# A minibinder for a bacterial ABM domain-containing protein

The target is an ABM domain-containing protein from bacteria.

Target sequence: MLLQIYFKVSDENGRAFEEMFRDVYVPAMQVQEGYIGSRLLRLFSPEMHSEISARNTEFNYQMNLVFDTEENRRNWAASDEHSVAFPKAQALAEDVAWRAYDVAEEDSFK

Starting binder sequence: QFFEDFEELSSEEQEDFLLEMLAELAIAQRRARESFLETGGGPEQLEAFEARVRSRMKSLFRMLRRLEEENR

Predicted structure:
């Protein structure tokens, strides 16, 4: 399964948010059963979005979190590690939202 | 009495210390993984190191959570 978490982060907090993900959020997830992997994404500039005809959004950061099951993702959400990590992400953001997905199909290109 | 030195710190200083230890541990883990890939080292030795790192990370997160509960 994939959880997408969208964050609105001010320019002054951008570096701190990226460092927090690397140093706090990733370690917190790495100790969880069923953790597969994650990415922190930085939104392209509005200019780049215009060039590719993409929609703009106020959410300039996104976490993509991958767990083997929704049950294990819920166990993560209820964990001690999450109770430390998530408030730190929230403290650096002006807004947060999320969506969860089942993986319907997958392909890997190497 | 090294334990008492930590307890003498303010809550903010205790949190900063624990977060710094967590960051250093995460850096050490990343470097160990990179070294393993570069040298083709033994996967059993890497997994043993990774297990120790996970155990220490869990302990640090438990301490960080206790600090948050004490400050509520």

Every structure and outcome below reflects how a computer model saw the interface, and none was measured in a laboratory.

## Contacts with target V24, P27 and their neighbors

The first design changed the binder's L to H at position 22 and M to I at position 57. The predicted verdict was a large loss against the starting binder. L22, on helix 2, had rested against target V24 and P27, while M57 had reached P27 from helix 3. The mutant could not be placed reliably on the target. Histidine is more polar than leucine, and isoleucine is shorter and stiffer than methionine, so either mutation might have spoiled the nonpolar fit around the proline ring. The starting binder remained the running best.

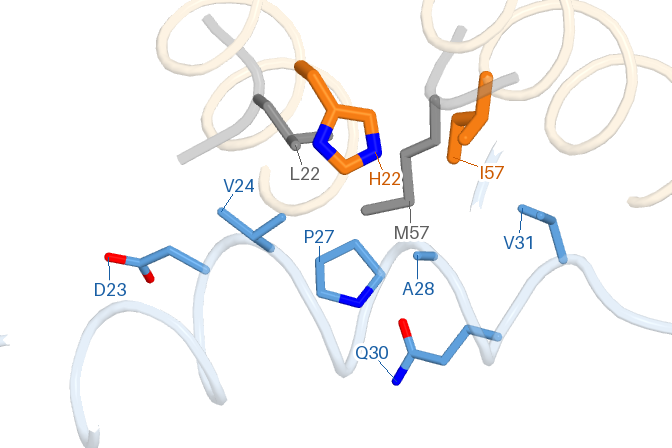
L to H at position 22 and M to I at position 57 are shown near target V24 and P27, with old side chains in gray, new ones in orange and target residues in blue. Each close-up shows one of several predicted models, with close polar atoms joined by dashes; the text goes by what most predictions agree on, which may be fewer bonds.

The variant with L to N at position 19 and L to D at position 64 was predicted to lose much of its affinity. Binder L19 had lain against target K88, and L64, on helix 3, against target V84. No trustworthy complex emerged, and the pair was dropped. Aspartate is a poor partner for valine, because covering its charge displaces water and offers nothing in return. That was a plausible cause, although the asparagine may have contributed.

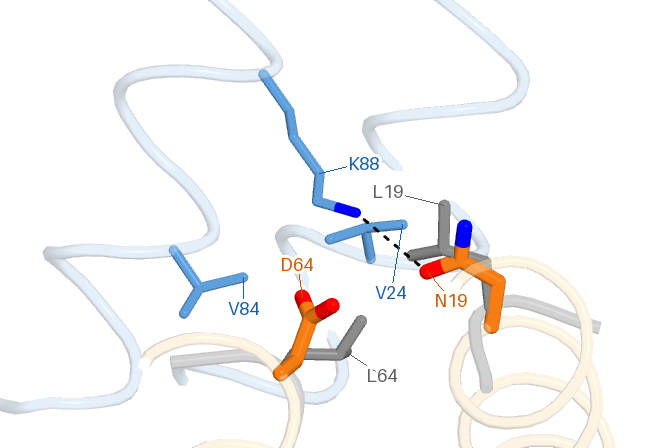
L to D at position 64 and L to N at position 19 are shown with target V24, V84 and K88.

Given E to Y at position 15 and L to K at position 22, the binder was expected to bind far worse. Binder E15 had formed a salt bridge with target K88, which uncharged tyrosine could not reproduce. Lysine, meanwhile, brought a charge to the position facing target V24 and P27. The model found no dependable binding arrangement, so the two effects could not be separated, and neither mutation was kept.

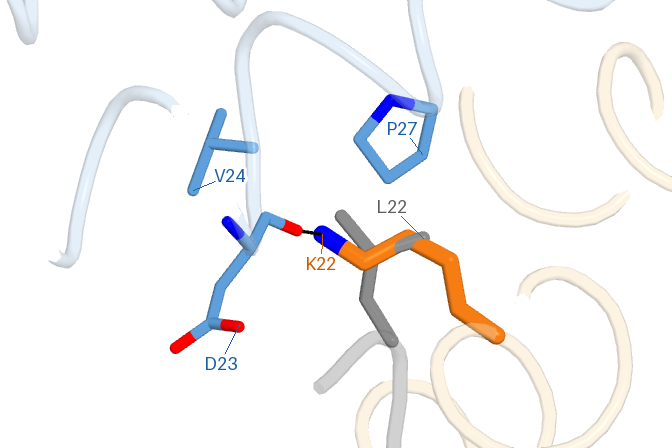
L to K at position 22 is shown with target D23, V24 and P27.

In silico, L to A at position 19 together with L to Y at position 22 lowered affinity sharply. Alanine removed most of the side chain that had touched target K88, and tyrosine put a large ring where leucine had met target V24 and P27. The binder's placement was again uncertain, and the design was set aside. Position 22 had now received histidine, lysine and tyrosine, suggesting little tolerance for bulky or polar groups, though each had arrived with a second mutation.

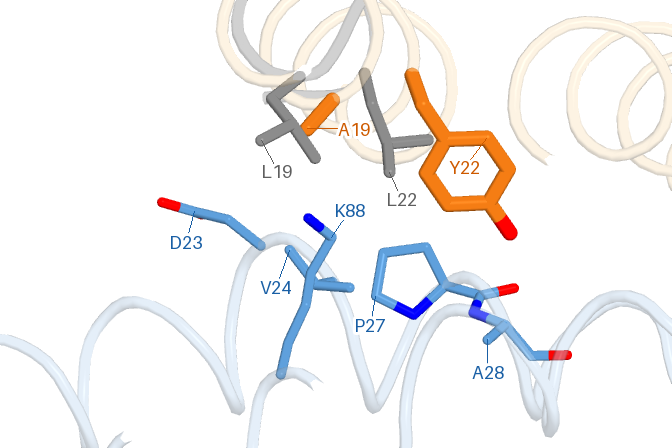
L to Y at position 22 and L to A at position 19 are shown with target V24, P27, A28 and K88.

The mutant carrying A to Y at position 23 and F to I at position 61 was predicted to bind far less avidly than the running best. Binder A23 had sat against target D23. F61, on helix 3, had spanned target V24, P27, A28, E81 and V84, linking two helical stretches of the target. The mutant, which was discarded, had no well-defined position in the complex. Isoleucine is hydrophobic but lacks the breadth of an aromatic ring, so it may have underfilled this site, while tyrosine may have crowded target D23.

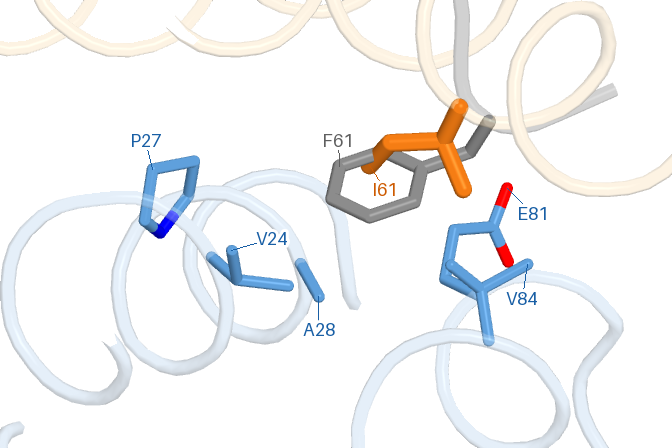
F to I at position 61 is shown with target V24, P27, A28, E81 and V84.

## The surface from target D23 to V31

Changing K to L at position 58 was about neutral for predicted binding. Both side chains leaned on target V31 from helix 3, which suggested that lysine's hydrocarbon stem had already supplied what the valine needed. Elsewhere, binder R30 gained a salt bridge to target D23, and binder R54 gained a hydrogen bond to the backbone of target V31, while binder F61 lost contact with target V24. These shifts brought no clear advantage, and K58 stayed.

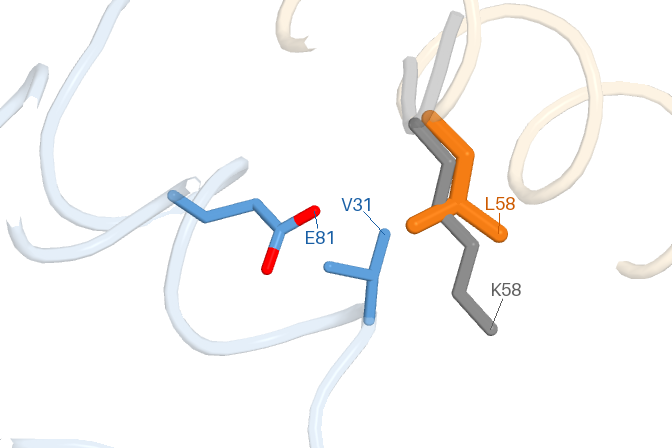
K to L at position 58 is shown with target V31 and E81.

The next design combined L to R at position 22 with A to R at position 23. Its computed verdict was a large loss. The original residues had touched target V24 and P27, and target D23, respectively. Although arginine could in principle pair with that aspartate, the model produced no credible complex. Long, charged side chains probably fitted badly where helix 2 lay close to the target, and a nearby opposite charge was not enough. The running best was unchanged.

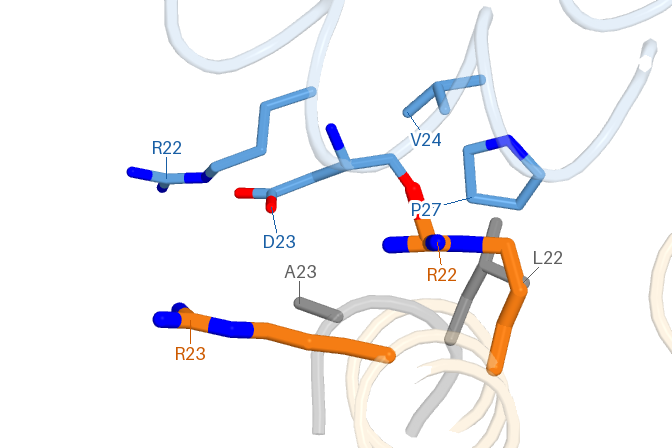
L to R at position 22 and A to R at position 23 are shown with target R22, D23, V24 and P27.

The variant with Q to L at position 29 and F to M at position 61 suffered a large drop in predicted affinity. Binder Q29, on helix 2, had only grazed target Q30, and leucine made fuller contact. Methionine at position 61 retained target A28, E81 and V84 but no longer reached V24 or P27. Other contacts appeared: binder A26 met target P27, binder R65 met target V84, and binder R54 formed a hydrogen bond to the backbone of target Q30. These additions apparently could not make up for the missing ring, and the design was not adopted.

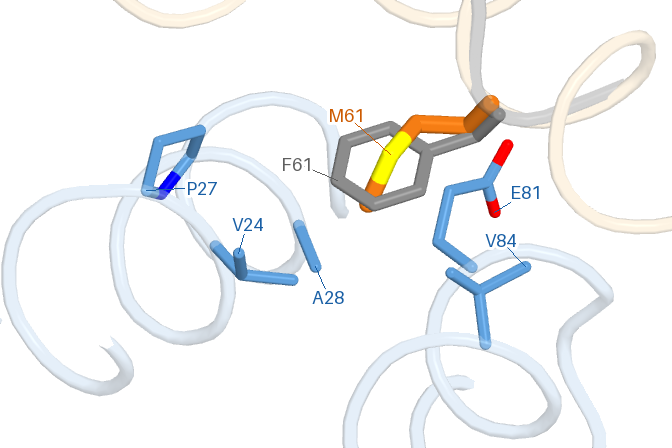
F to M at position 61 is shown with target V24, P27, A28, E81 and V84.

With Q to S at position 29 and the same F to M at position 61, the binder was again expected to bind far worse, and again it was not kept. This time no reliable binding geometry was found. Serine replaced a residue that had scarcely met target Q30, whereas methionine replaced the ring spanning target V24 through V84. A large loss alongside either leucine or serine at position 29 pointed toward the shared methionine, although it was never tested alone.

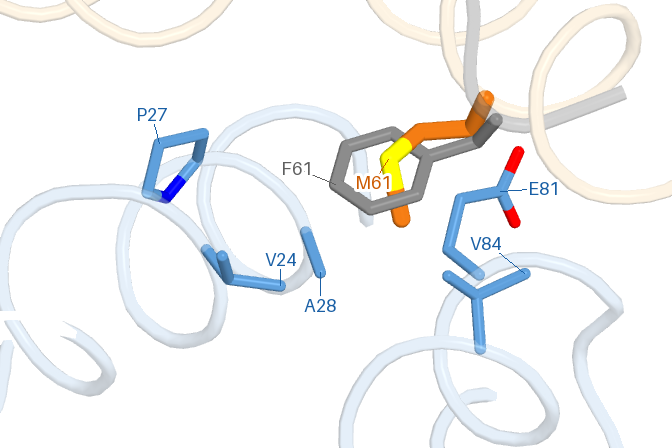
F to M at position 61 is shown among target V24, P27, A28, E81 and V84.

## The surface from target D80 to K88

In silico, E to M at position 68 raised affinity for the target. Glutamate on binder helix 3 had touched target V84, and methionine kept that contact while extending to P87. A flexible, uncharged side chain presumably suited the valine and proline better than a carboxylate did. Binder R65 also gained a hydrogen bond to target S83, while binder F61 lost its contact with target V24. Because the mutation was made alone, the gain could be assigned to it, and this design became the running best.

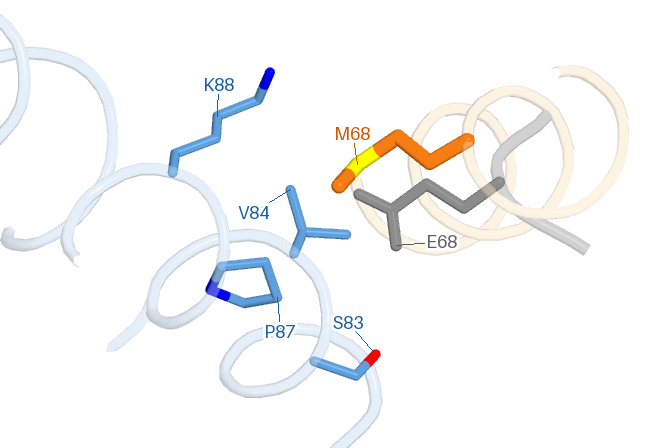
E to M at position 68 is shown with target S83, V84, P87 and K88.

The mutant that added A to S at position 26 and R to K at position 65 was predicted to bind more avidly than the running best. On helix 2, A26 had made no consistent target contact, and serine just brushed target P27. Lysine preserved arginine's contacts with target D80 and S83, including the salt bridge to D80, but gave up the hydrogen bond to S83. That bond was evidently dispensable. The contacts did not explain the gain or show which mutation produced it, and both were carried forward.

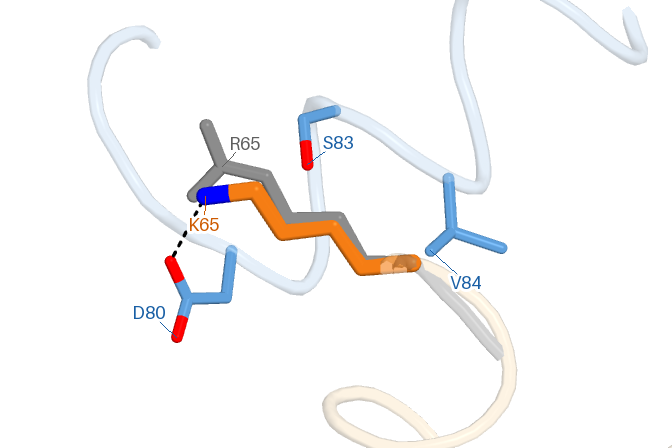
R to K at position 65 is shown with target D80, S83 and V84.

## Helix 2 and the interface margins

The combination of L to V at position 22 and I to R at position 27 was favorable for predicted binding. Valine touched target P27, as leucine had in the running best, and neither residue at binder position 27 made a lasting target contact. Nearby, binder L19 gained contact with target V24, A23 with target D23, and S26 settled against target P27. A smaller nonpolar residue may have let helix 2 sit closer, consistent with the losses seen with histidine, lysine, tyrosine and arginine at position 22. The arginine at position 27 could also have helped, and both mutations entered the running best.

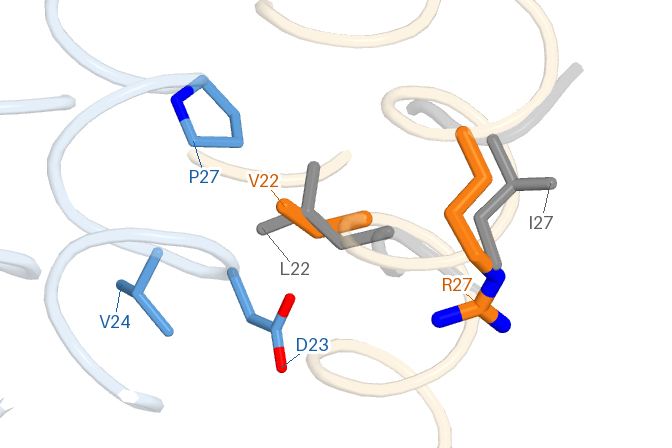
L to V at position 22 and I to R at position 27 are shown with target D23, V24 and P27.

For L to T at position 19, the predicted verdict was neutral. Leucine had rested on target V24, whereas the shorter threonine only skimmed V24 and K88, and binder M68 lost a contact it had acquired with target K88. Close packing at position 19 therefore seemed optional in this background. That hinted that the earlier losses involving asparagine and alanine here owed more to their partner mutations. L19 was retained.

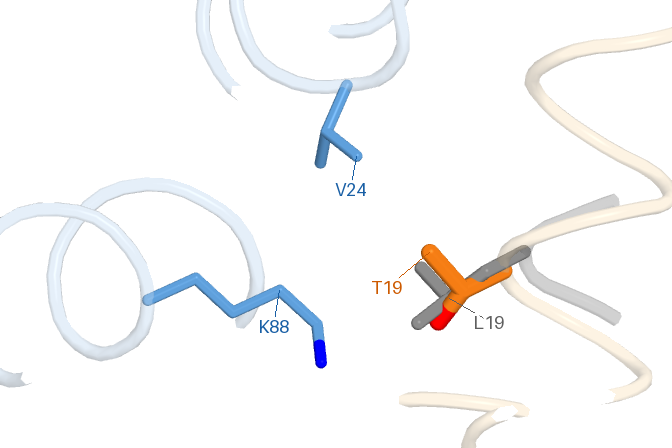
L to T at position 19 is shown with target V24 and K88.

The variant with Q to A at position 45 kept about the same predicted affinity. This position on helix 3 made no steady contact with the target as either residue. Alanine generally favors helices, but any such benefit did not show in the outcome, and the running best stood.

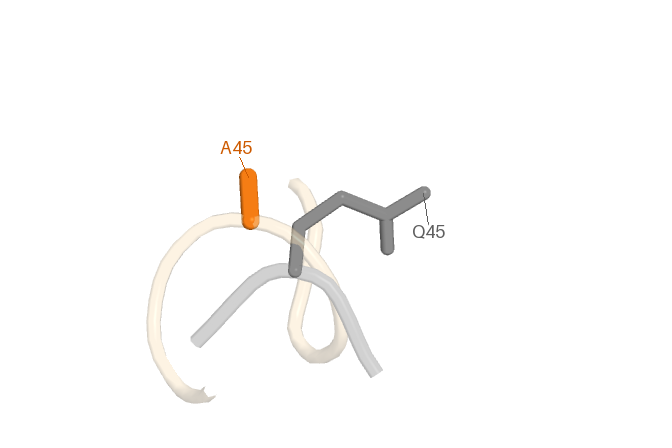
Q to A at position 45 is shown, with no target residue near enough to be drawn.

## Helix 3 and the flanking contacts

Given R to K at position 54, the binder was expected to bind much as before. Both residues lay against target V31, and both offer a hydrocarbon stem ending in a positive charge, so the exchange probably preserved what mattered. Binder R62 gained a salt bridge to target D80 without a clear overall benefit. R54 stayed in place.

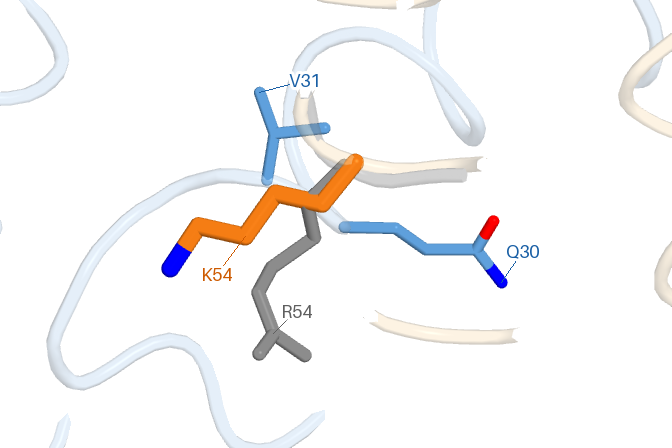
R to K at position 54 is shown with target Q30 and V31.

In silico, E to D at position 15 together with F to V at position 61 lowered affinity greatly. The binder shifted on the target. D15 touched target V84 instead of forming the salt bridge with K88, and V61 touched only target E81, where the ring had also covered V24, P27, A28 and V84. Binder V22 and M57 lost target P27, and binder A23 lost target D23. As with isoleucine and methionine, a replacement for the ring seemed unable to hold the interface together, though the shortened acid may have shared responsibility. Neither mutation was kept.

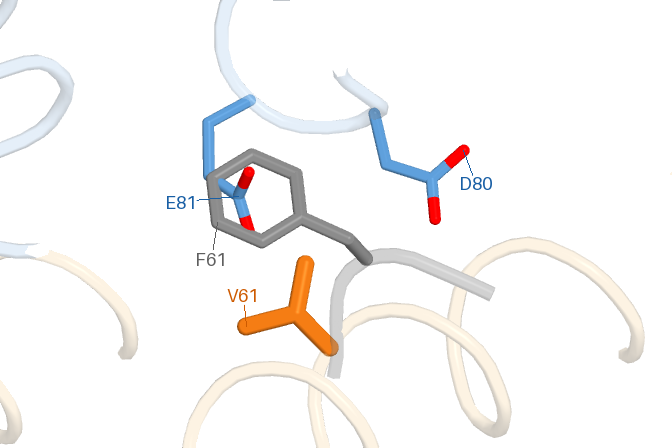
F to V at position 61 is shown near target D80 and E81, with the old binder superimposed on the new pose.

The mutant with A to S at position 23 and V to T at position 53 was predicted to bind about as well as the running best. Serine kept alanine's contact with target D23, suggesting room for a small side chain where tyrosine and arginine had accompanied large losses. Position 53, on helix 3, had no regular target contact before or after. The running best was left as it was.

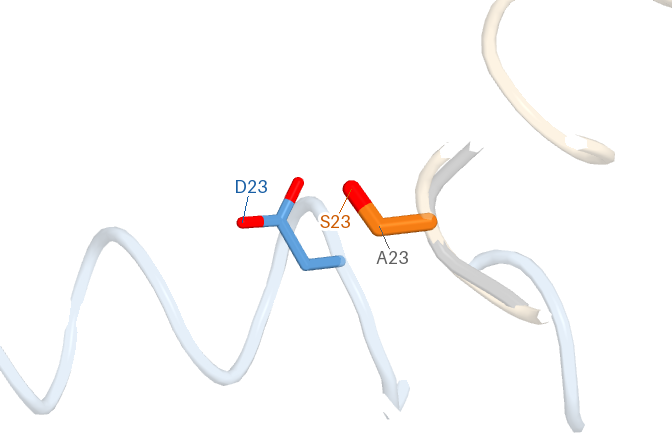
A to S at position 23 is shown with target D23.

## The resulting interface

The best design overall carried L to V at position 22, A to S at position 26, I to R at position 27, R to K at position 65 and E to M at position 68. It was predicted to bind far better than the starting binder, and its interface was modelled with confidence.

Final binder sequence: QFFEDFEELSSEEQEDFLLEMVAELSRAQRRARESFLETGGGPEQLEAFEARVRSRMKSLFRMLKRLMEENR

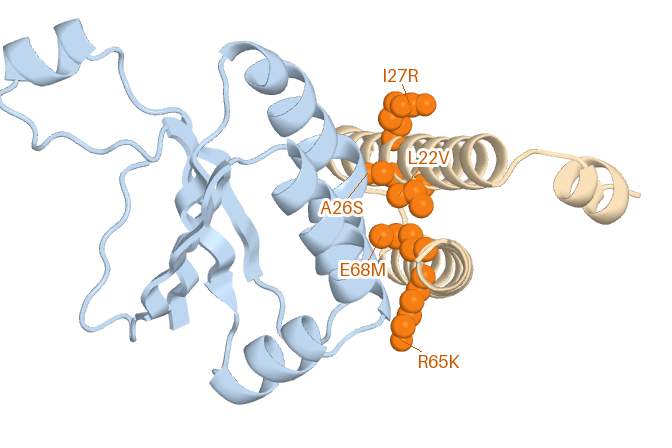
The whole final complex is shown with the target in pale blue, the binder in pale orange and the side chains that differ from the start as orange spheres.

The predictions favored a largely nonpolar center built on binder F61, whose ring spanned target V24, P27, A28, E81 and V84. Every design that replaced it fared far worse, although each carried a second mutation. Around it, they favored a compact nonpolar residue at binder position 22 against target P27, and small residues at positions 23 and 26 against target D23 and P27. Binder M57 covered target P27 and V31, and L64 covered target V84. The clearest single lesson was methionine at position 68, which reached target V84, P87 and K88.

At the edges, the favored design paired binder E15 with target K88 and binder K65 with target D80, though neither salt bridge was tested in isolation. Target V31 accepted arginine or lysine at binder position 54 and lysine or leucine at position 58, and binder positions 19, 45 and 53 tolerated modest changes. The predictions argued against bulky or charged residues at binder positions 22 and 23, an acid at position 64, and trading the ring at position 61 for a smaller or more flexible side chain.